Designing a minibinder for the repressor NsrR

The target is NsrR, a helix-turn-helix transcriptional repressor from a Flavobacteriales bacterium. Its binding site is mostly helical and mixes hydrophobic patches with charged side chains.

Target sequence: MFSKACEYGIRAAMCLASFGRTDRRMSIREVAERTGSPEAFTAKVLRKLVEGGVVVSQRGPHGGFLISPEQARKIRISHIVDLIDGDSVYKGCGLGLDTCDARKPCPLHDQFAKVRADLRSMLEGTTLHDVVNGVPLDRIILKR

Starting binder, 63 residues with three helices: QRVLTFEDFLEILMAQVEEAAKRSERARLMLMMLQKMYERERLQSPEERFEDIRRWMEELGDD

Backbone model:
């Protein structure tokens, strides 16, 4: 299961990649507003992404945070997950299912181990560019 | 342009698995897992979301 930090890391990355298509840098406040989270939380998440090489940070009056289209093509979703949650999302029992009892193994434990490996493989094969450009506009519009 | 939500992200992942889920039990389990994540995200109240964020603010390390 994705942690909230990881969820917001993915959200921040999608936001920056969307605006990076027009070479627009964003401030912490702008990212926080767009992702619906407090500035202090957003700052911590962005710091992790900068330290991991996902986001480029520039100080000063023309500064801000950026993910360029070229960078978005190189960034795998699994990289963002690894920076924030490490391997924990791919290990343990029940990704989002409360099924593991240490005294009595979940009947689906081995199947979910394989599912978690498939999830890792899917996220390793999915770039930030794929995500930002893969969502059908008509589907998004209809959902809103 | 509209900023994508985490629900949008999960929908994209579900779409990648949908076809395989018709032919594979393991892909069906992945789709089920993603669907549960999607429903949890959609149904989470603002209060629950705020509490999760508050807890994580304390769990993230300071540098």
């Amino acid at each position: 299961m994705f942690s909230k930090a990881c969820e917001y890391g993915i959200r921040a990355a999608m936001c920056l990649a969307s605006f990076g298509r027009t070479d627009r840098r964003m401030s912490i406040r702008e990212v926080a507003e767009r992702t619906g989270s407090p500035e202090a939380f957003t700052a911590k998440v962005l710091r992790k992404l900068v330290e991991g090489g996902v986001v480029v940070s520039q100080r000063g009056p023309h500064g801000g945070f950026l993910i360029s289209p070229e960078q978005a093509r190189k960034i795998r979703i699994s990289h963002i997950v690894d920076l924030i949650d490490g391997d924990s999302v791919y290990k343990g029992c029940g990704l989002g299912l409360d099924t593991c009892d240490a005294r009595k193994p979940c009947p689906l434990h081995d199947q979910f181990a394989k599912v978690r490996a498939d999830l890792r493989s899917m996220l390793e094969g999915t770039t930030l560019h794929d995500v930002v450009n893969g969502v059908p506009l008509d589907r998004i519009i209809l959902k809103r | 342009q509209r900023v994508l939500t985490f629900e949008d992200f999960l929908e994209i992942l579900m779409a990648q698995v949908e076809e395989a889920a018709k032919r594979s039990e393991r892909a069906r389990l992945m789709l089920m897992m993603l669907q549960k994540m999607y429903e949890r995200e959609r149904l989470q109240s603002p209060e629950e979301r705020f509490e999760d964020i508050r807890r994580w603010m304390e769990e993230l390390g300071d540098d």

All structures and binding effects here, however plausible, are computed rather than measured. Mutations are always in the binder, and each variant is compared with its parent, the best design so far.

Q: Leu4, in the binder's opening loop, rests on target Met14, Val131 and Val132. Does proline in its place improve binding?

A: No, predicted binding is neither better nor worse, and the parent stays. Proline keeps target Met14 and trades the two valines for Val135, so one nonpolar contact may compensate for another.

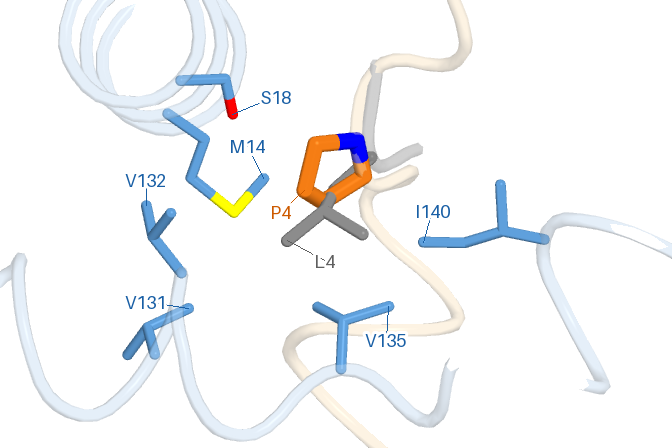
Proline (orange) in place of Leu4 (gray), with target residues in blue, including Met14, Val131, Val132 and Val135. Each close-up shows one of several predicted models, with close polar atoms joined by dashes; the discussion ignores those that don't recur across predictions.

Q: Met37 in helix 2 lies against target Met1 and Phe2. Is binding preserved with serine in its place?

A: Yes, essentially preserved in the prediction, though serine is not adopted. It only grazes target Met1, but new contacts elsewhere, including binder Leu13 with target Phe2, may offset the loss.

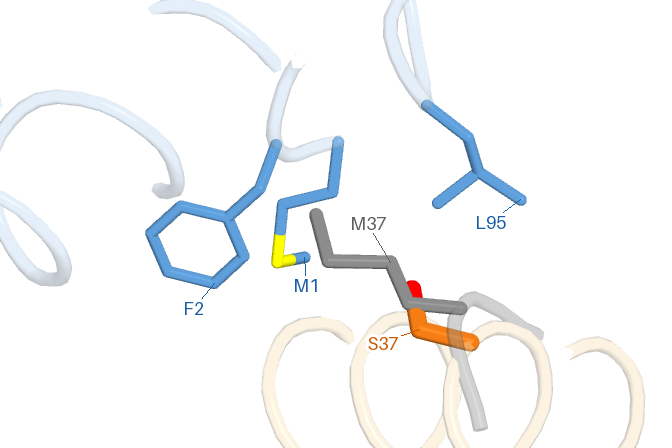
Serine in place of Met37, with target Met1, Phe2 and Leu95.

Q: Lys36 in helix 2 touches target Leu97. Is a variant with alanine there worth synthesizing for tighter binding?

A: Yes, likely worth it: predicted binding improves, and this becomes the parent. Ala36 makes no lasting target contact, so contacts do not explain the gain. Alanine's preference for helices may contribute.

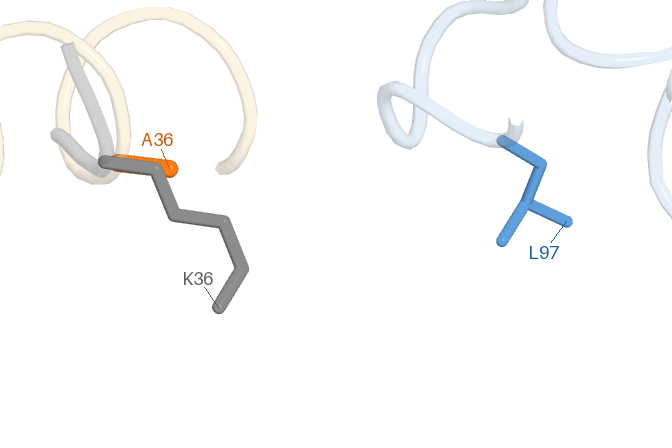
Alanine in place of Lys36, with target Leu97.

Q: Ile12 touches target Val131, and Leu13 meets target Met122 and Leu123. Glu41 pairs with target Lys4, and Arg49 with target Glu7 and Tyr8. Does binding improve with alanine in place of Ile12, phenylalanine of Leu13, aspartate of Glu41 and serine of Arg49?

A: No, a large regression is predicted. The binder cannot be placed reliably on the target. Disturbing hydrophobic packing and charge pairs together may be too much, but no single mutation can be blamed.

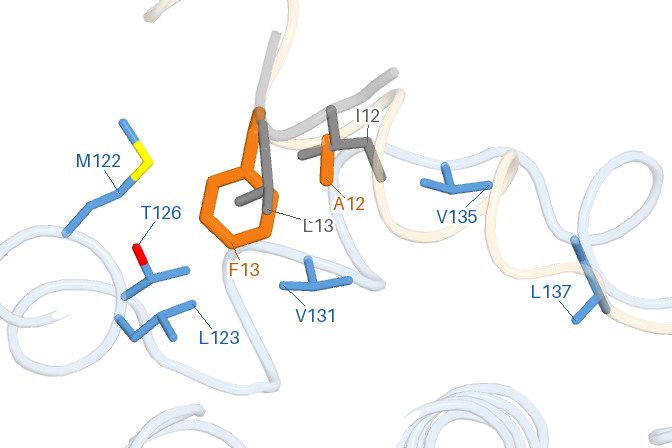
Phenylalanine in place of Leu13 and alanine in place of Ile12, with target Met122, Leu123 and Val131.

Q: Leu60 in helix 3 leans on target Lys48. Is binding preserved with asparagine in its place?

A: Preserved and improved, by prediction, so Asn60 joins Ala36 in the parent. It only brushes target Lys44, while binder Arg49 settles against target Lys4 and Tyr8, and binder Phe50 against target Pro38. A small, neutral polar residue may suit this lysine-rich edge and let the helix sit better.

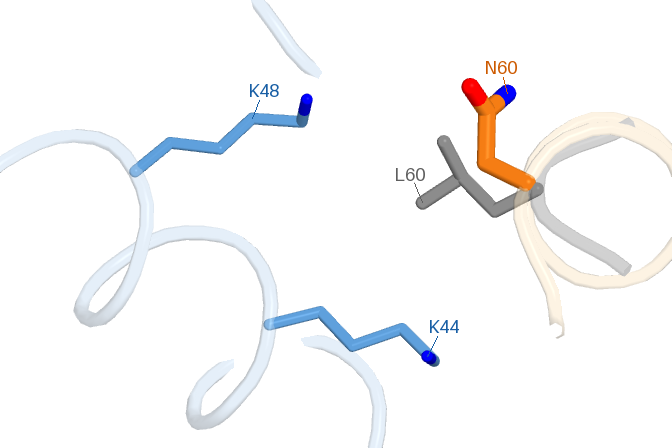
Asparagine in place of Leu60, with target Lys44 and Lys48.

Q: Ala15 in helix 1 has no regular target contact. Is arginine in its place worth making?

A: Probably not; predicted binding looks unchanged. Arginine just reaches target Val135 and Ile140, nonpolar residues that offer its charge no partner.

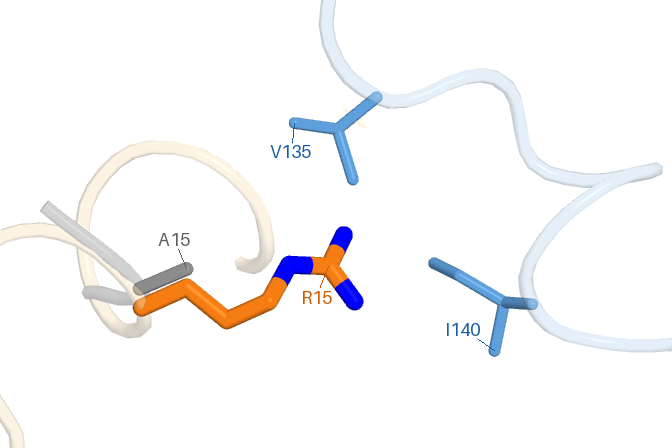
Arginine in place of Ala15, with target Val135 and Ile140.

Q: Phe9 sits among target Ile10, Met14, Ile77 and Val131, the last shared with binder Ile12. Arg26 meets target Lys114 and Asp118, and Arg40 touches target Met1. Does binding improve with leucine in place of Phe9, tyrosine of both Ile12 and Arg26, and tryptophan of Arg40?

A: No, a regression is predicted. Tyr12 spreads over more of the target and hydrogen bonds to its Val135 backbone. However, Leu9 loses target Met14 and Ile77, Tyr26 loses the salt bridge to target Asp118, and Trp40 finds no stable partner. Together, these losses seem to outweigh the gain.

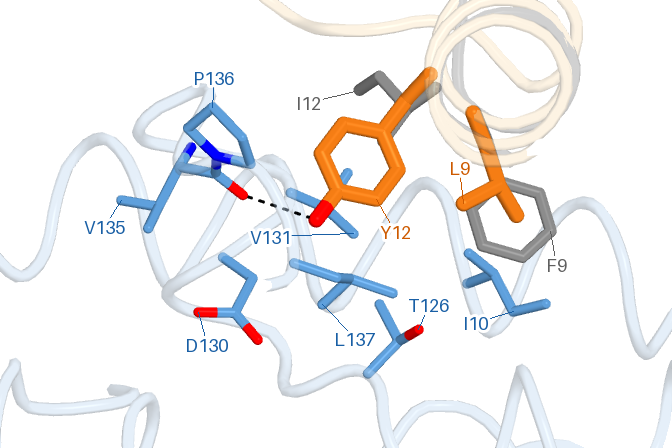
Tyrosine in place of Ile12 and leucine in place of Phe9, with target Ile10, Val131 and Val135.

Q: Val3, in the opening loop, touches target Cys15 and Arg34. Is binding preserved with tyrosine in its place?

A: Yes, modelled binding is essentially preserved, and the parent stays. Tyrosine keeps only target Arg34, suggesting that extra bulk has little to offer here.

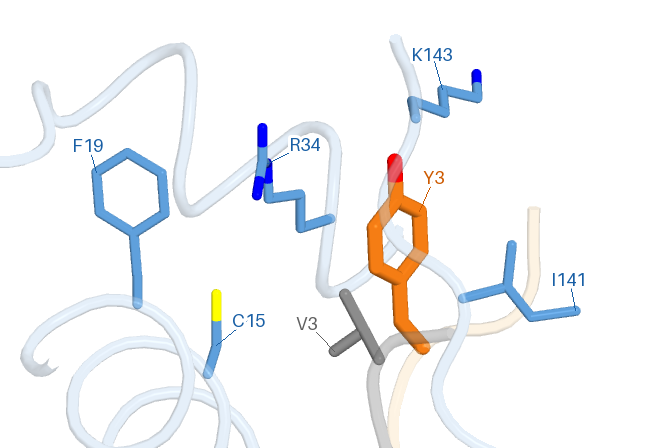
Tyrosine in place of Val3, with target Cys15, Phe19 and Arg34.

Q: Asp52 in helix 3 lies against target Lys4. Is tyrosine in its place worth synthesizing?

A: No, it is predicted to bind far worse. Tyrosine still touches target Lys4, but binder Arg49 no longer does. A bulky neutral ring probably suits the lysine less well than a negative charge.

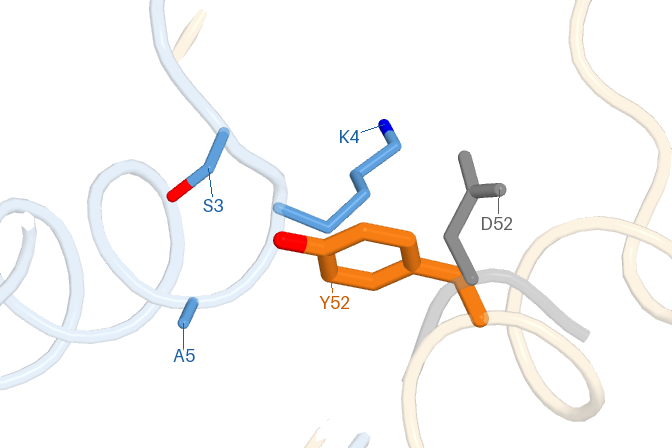
Tyrosine in place of Asp52, with target Ser3, Lys4 and Ala5.

Q: Leu4 touches target Met14 and Val132, while Asp8 has no steady partner. Arg49 and Asp52 both meet target Lys4, and Arg49 hydrogen bonds to target Tyr8. Does binding improve with proline in place of Leu4, valine of Arg49, and glutamate of both Asp8 and Asp52?

A: Yes, an improvement is predicted, and all four enter the parent. Each keeps much the same contacts, although Val49 cannot make the hydrogen bond. Binder Val3 gains target Met14 and Phe19, and binder Phe9 gains target Phe2. Removing a positive charge beside target Lys4 may help, but only proline was tested alone, with no clear effect.

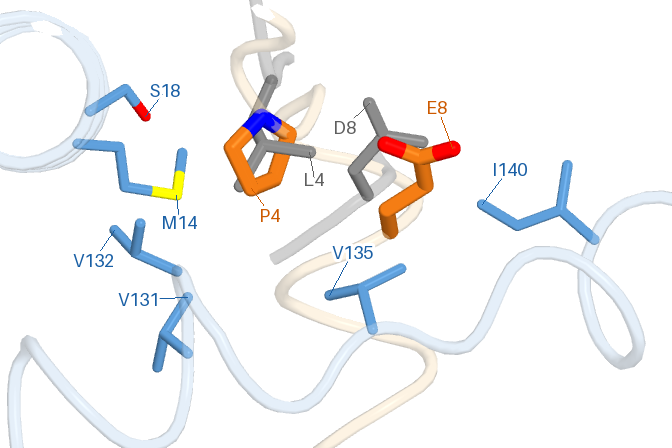
Proline in place of Leu4 and glutamate in place of Asp8, with target Met14 and Val132.

Q: Pro4 and Phe9 cover the hydrophobic patch around target Met14, while Asn60 and Asp62 skim target Lys44. Is binding preserved with leucine in place of both Pro4 and Phe9, histidine of Asn60 and asparagine of Asp62?

A: No, predicted binding is greatly reduced. Leu4 still meets target Met14, His60 reaches target Lys44 and Lys48, and Asn62 loses contact. Leu9 retains only target Val131, giving up Phe2, Ile10, Met14 and Ile77. Losing the ring is a plausible cause, though it is not isolated.

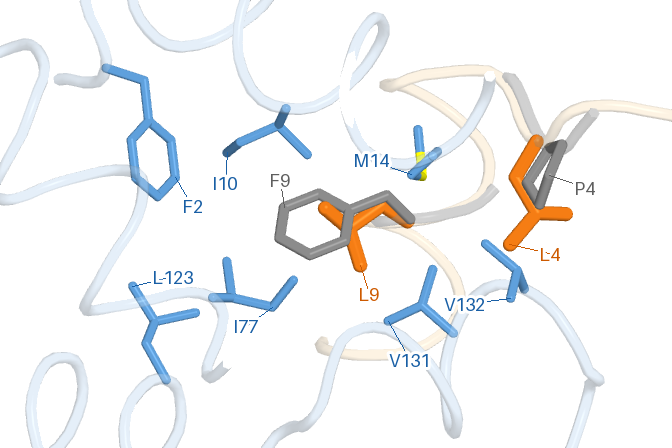
Leucine in place of both Phe9 and Pro4, with target Phe2, Ile10, Met14, Ile77 and Val131.

Q: Pro46, early in helix 3, makes no consistent target contact. Is glutamate in its place worth making?

A: Probably not; computed binding looks unchanged. Glutamate does not engage the target either, which likely explains the indifference.

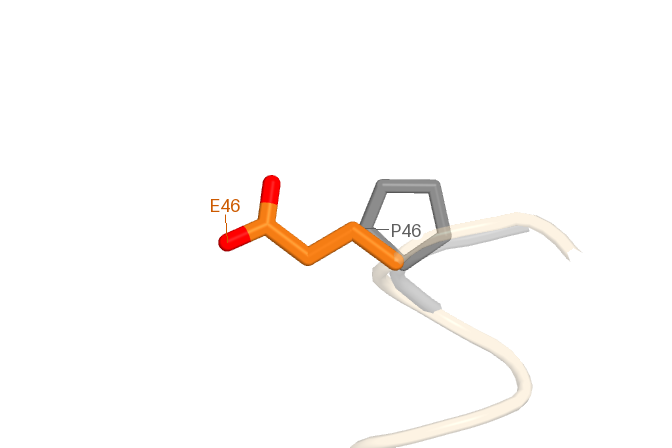
Glutamate in place of Pro46, with no target residue near enough to show.

Q: Leu10 in helix 1 lightly touches target Phe2. Does arginine in its place improve binding?

A: No, the prediction is a large regression. Arginine grazes target Glu7 and the binder shifts, pulling its Phe9 off target Ile10 and Met14 and its Ile12 off target Val131. Leucine may support the packing that positions helix 1, a role a charged residue would fill poorly.

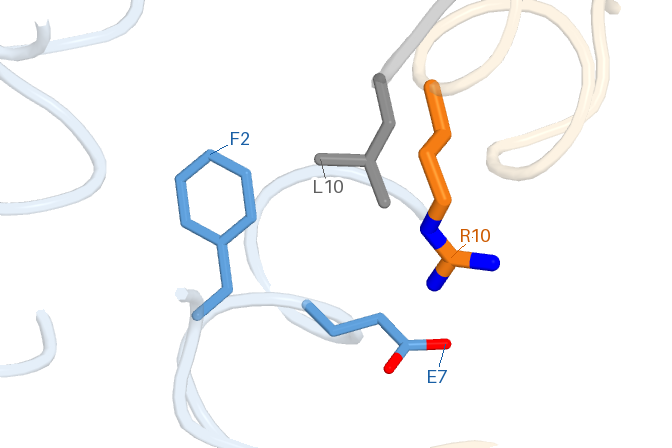
Arginine in place of Leu10, with target Phe2 and Glu7.

Q: Arg40 in helix 2 now just brushes target Met1. Is binding preserved with methionine in its place?

A: No, it is predicted to be reduced. Methionine has no lasting target contact, and losing so light a touch does not readily explain the decline.

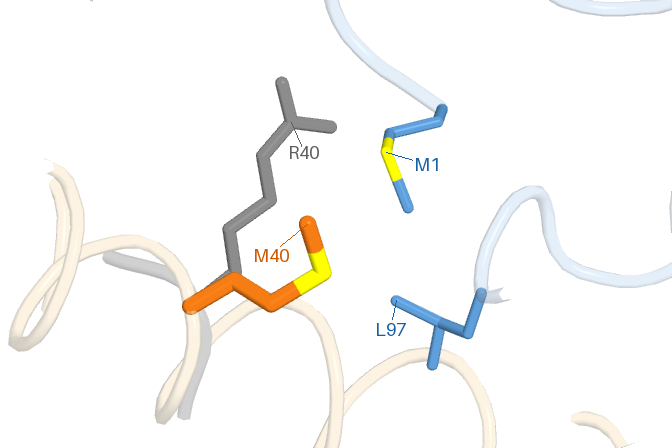
Methionine in place of Arg40, with target Met1 and Leu97.

Q: Phe6 nestles among target Phe2, Glu7, Ile10 and Arg11. Glu41 forms salt bridges with target Lys4 and Arg11, Asn60 skims target Lys44 and Lys48, and Glu8 has no partner. Is it worth synthesizing a variant with leucine in place of both Phe6 and Glu41, arginine of Glu8 and aspartate of Asn60?

A: No, it is expected to bind far worse. Leu6 loses target Phe2 and Ile10, Leu41 loses its salt bridges, and Arg8 remains unengaged. Asp60 pairs with target Lys44 and Lys48, apparently too little to offset the combined damage.

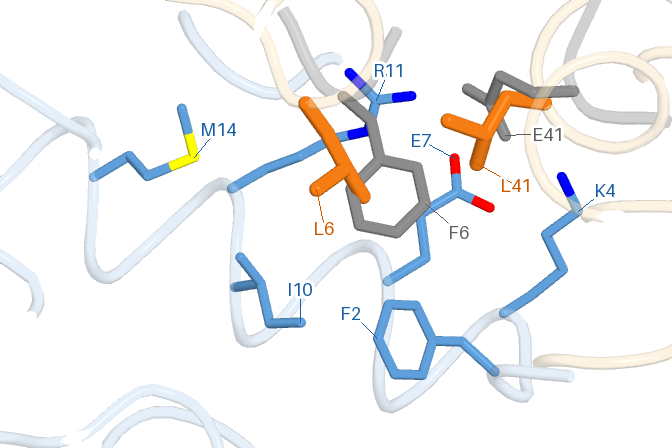
Leucine in place of both Phe6 and Glu41, with target Phe2, Lys4, Glu7, Ile10 and Arg11.

Q: Glu41 in helix 2 bridges target Lys4 and Arg11 but also sits near the like-charged target Glu7. Does arginine in its place improve binding?

A: No, a regression is predicted. Arginine forms a salt bridge with target Glu7 but now faces the positive target Lys4 and Arg11. On balance, this mixed patch appears to prefer an acid.

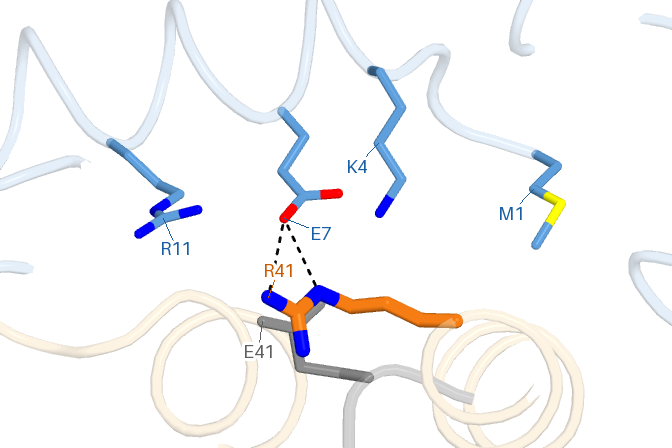
Arginine in place of Glu41, with target Lys4, Glu7 and Arg11.

Q: Met30 lies among target Val115, Asp118, Leu119 and Met122. Pro4 touches target Met14 and Val132, Gln16 meets target Met122, and Ile53 rests on target Phe41. Is binding preserved with isoleucine in place of Pro4, methionine of Gln16, arginine of Met30 and phenylalanine of Ile53?

A: No, predicted binding falls sharply, and no dependable bound arrangement emerges. Putting a charge into the largely hydrophobic surroundings of binder Met30 is one suspect, but the other mutations may share the blame.

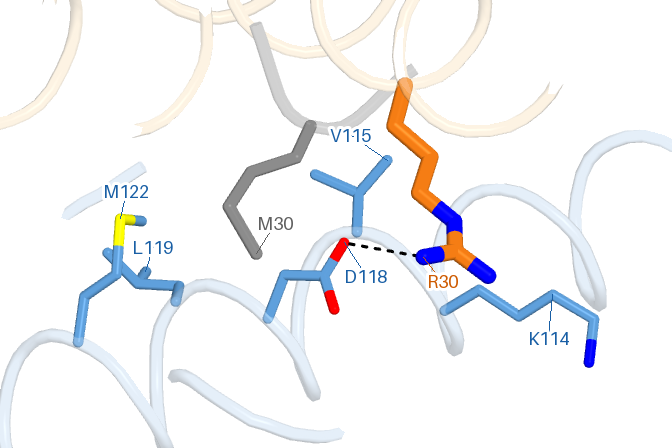
Arginine in place of Met30, with target Val115, Asp118, Leu119 and Met122.

Q: Gln16 in helix 1 rests on target Met122. Is alanine in its place worth making?

A: Probably not; predicted binding is about the same. Alanine instead touches target Leu137, and its backbone hydrogen bonds to that of target Ile140, seemingly an even trade.

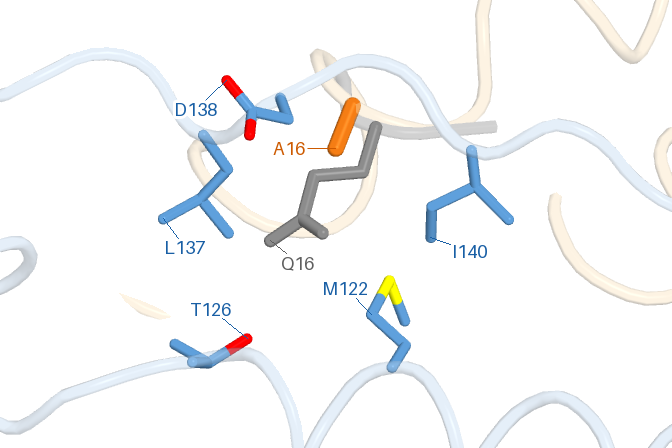
Alanine in place of Gln16, with target Met122, Leu137 and Ile140.

Q: The backbone of Arg2 hydrogen bonds to target Ser18, and Glu8 is unengaged. Val49 touches target Lys4 and Tyr8, and Ile53 meets target Phe41. Does binding improve with isoleucine in place of Arg2, aspartate of Glu8, alanine of Val49 and valine of Ile53?

A: No, a large regression is computed. Ile2 trades the hydrogen bond for contact with target Ile140, binder Val3 leaves target Met14 and Phe19, and Ala49 loses target Tyr8. Val53 picks up that tyrosine and Asp8 pairs with target Arg139, but the rearranged loop and smaller helix 3 side chains may together cost more.

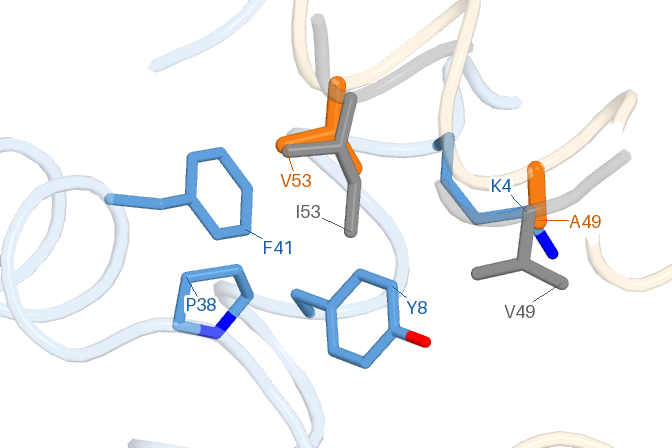
Valine in place of Ile53 and alanine in place of Val49, with target Lys4, Tyr8, Pro38 and Phe41.

The best design overall has proline in place of Leu4, glutamate of Asp8, alanine of Lys36, valine of Arg49, glutamate of Asp52 and asparagine of Leu60. It is predicted to bind far better than the starting binder, with a confidently modelled interface.

Final sequence: QRVPTFEEFLEILMAQVEEAAKRSERARLMLMMLQAMYERERLQSPEEVFEEIRRWMEENGDD

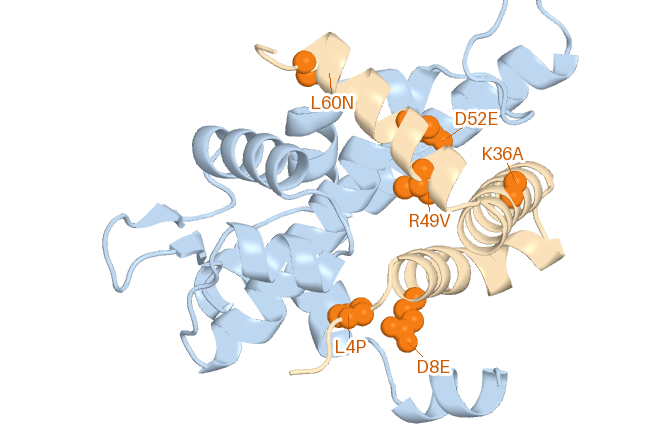
The final complex, with the target pale blue, the binder pale orange and the side chains that differ from the start as orange spheres.

The predictions favor a binder with large hydrophobic side chains at the center of its interface. Aromatic Phe6 and Phe9 cover the patch around target Phe2, Ile10 and Met14. Binder Leu13, Met30 and Met33 cover the target helix from Val115 to Leu123, and binder Ile53, Trp56 and Met57 surround target Phe41. Support for these positions comes from contacts and combined mutations, since none was changed alone.

Near target Lys4, the predictions favor acids at binder positions 41 and 52, with valine at 49 as part of a successful combination. At the edges they favor alanine at 36 and asparagine at 60, while the single mutations tried at 3, 4, 15, 16, 37 and 46 make little difference. They argue against arginine at 10 or 41, tyrosine at 52, methionine at 40 and, less certainly, shrinking Phe6 or Phe9, even when new contacts appear around the rim.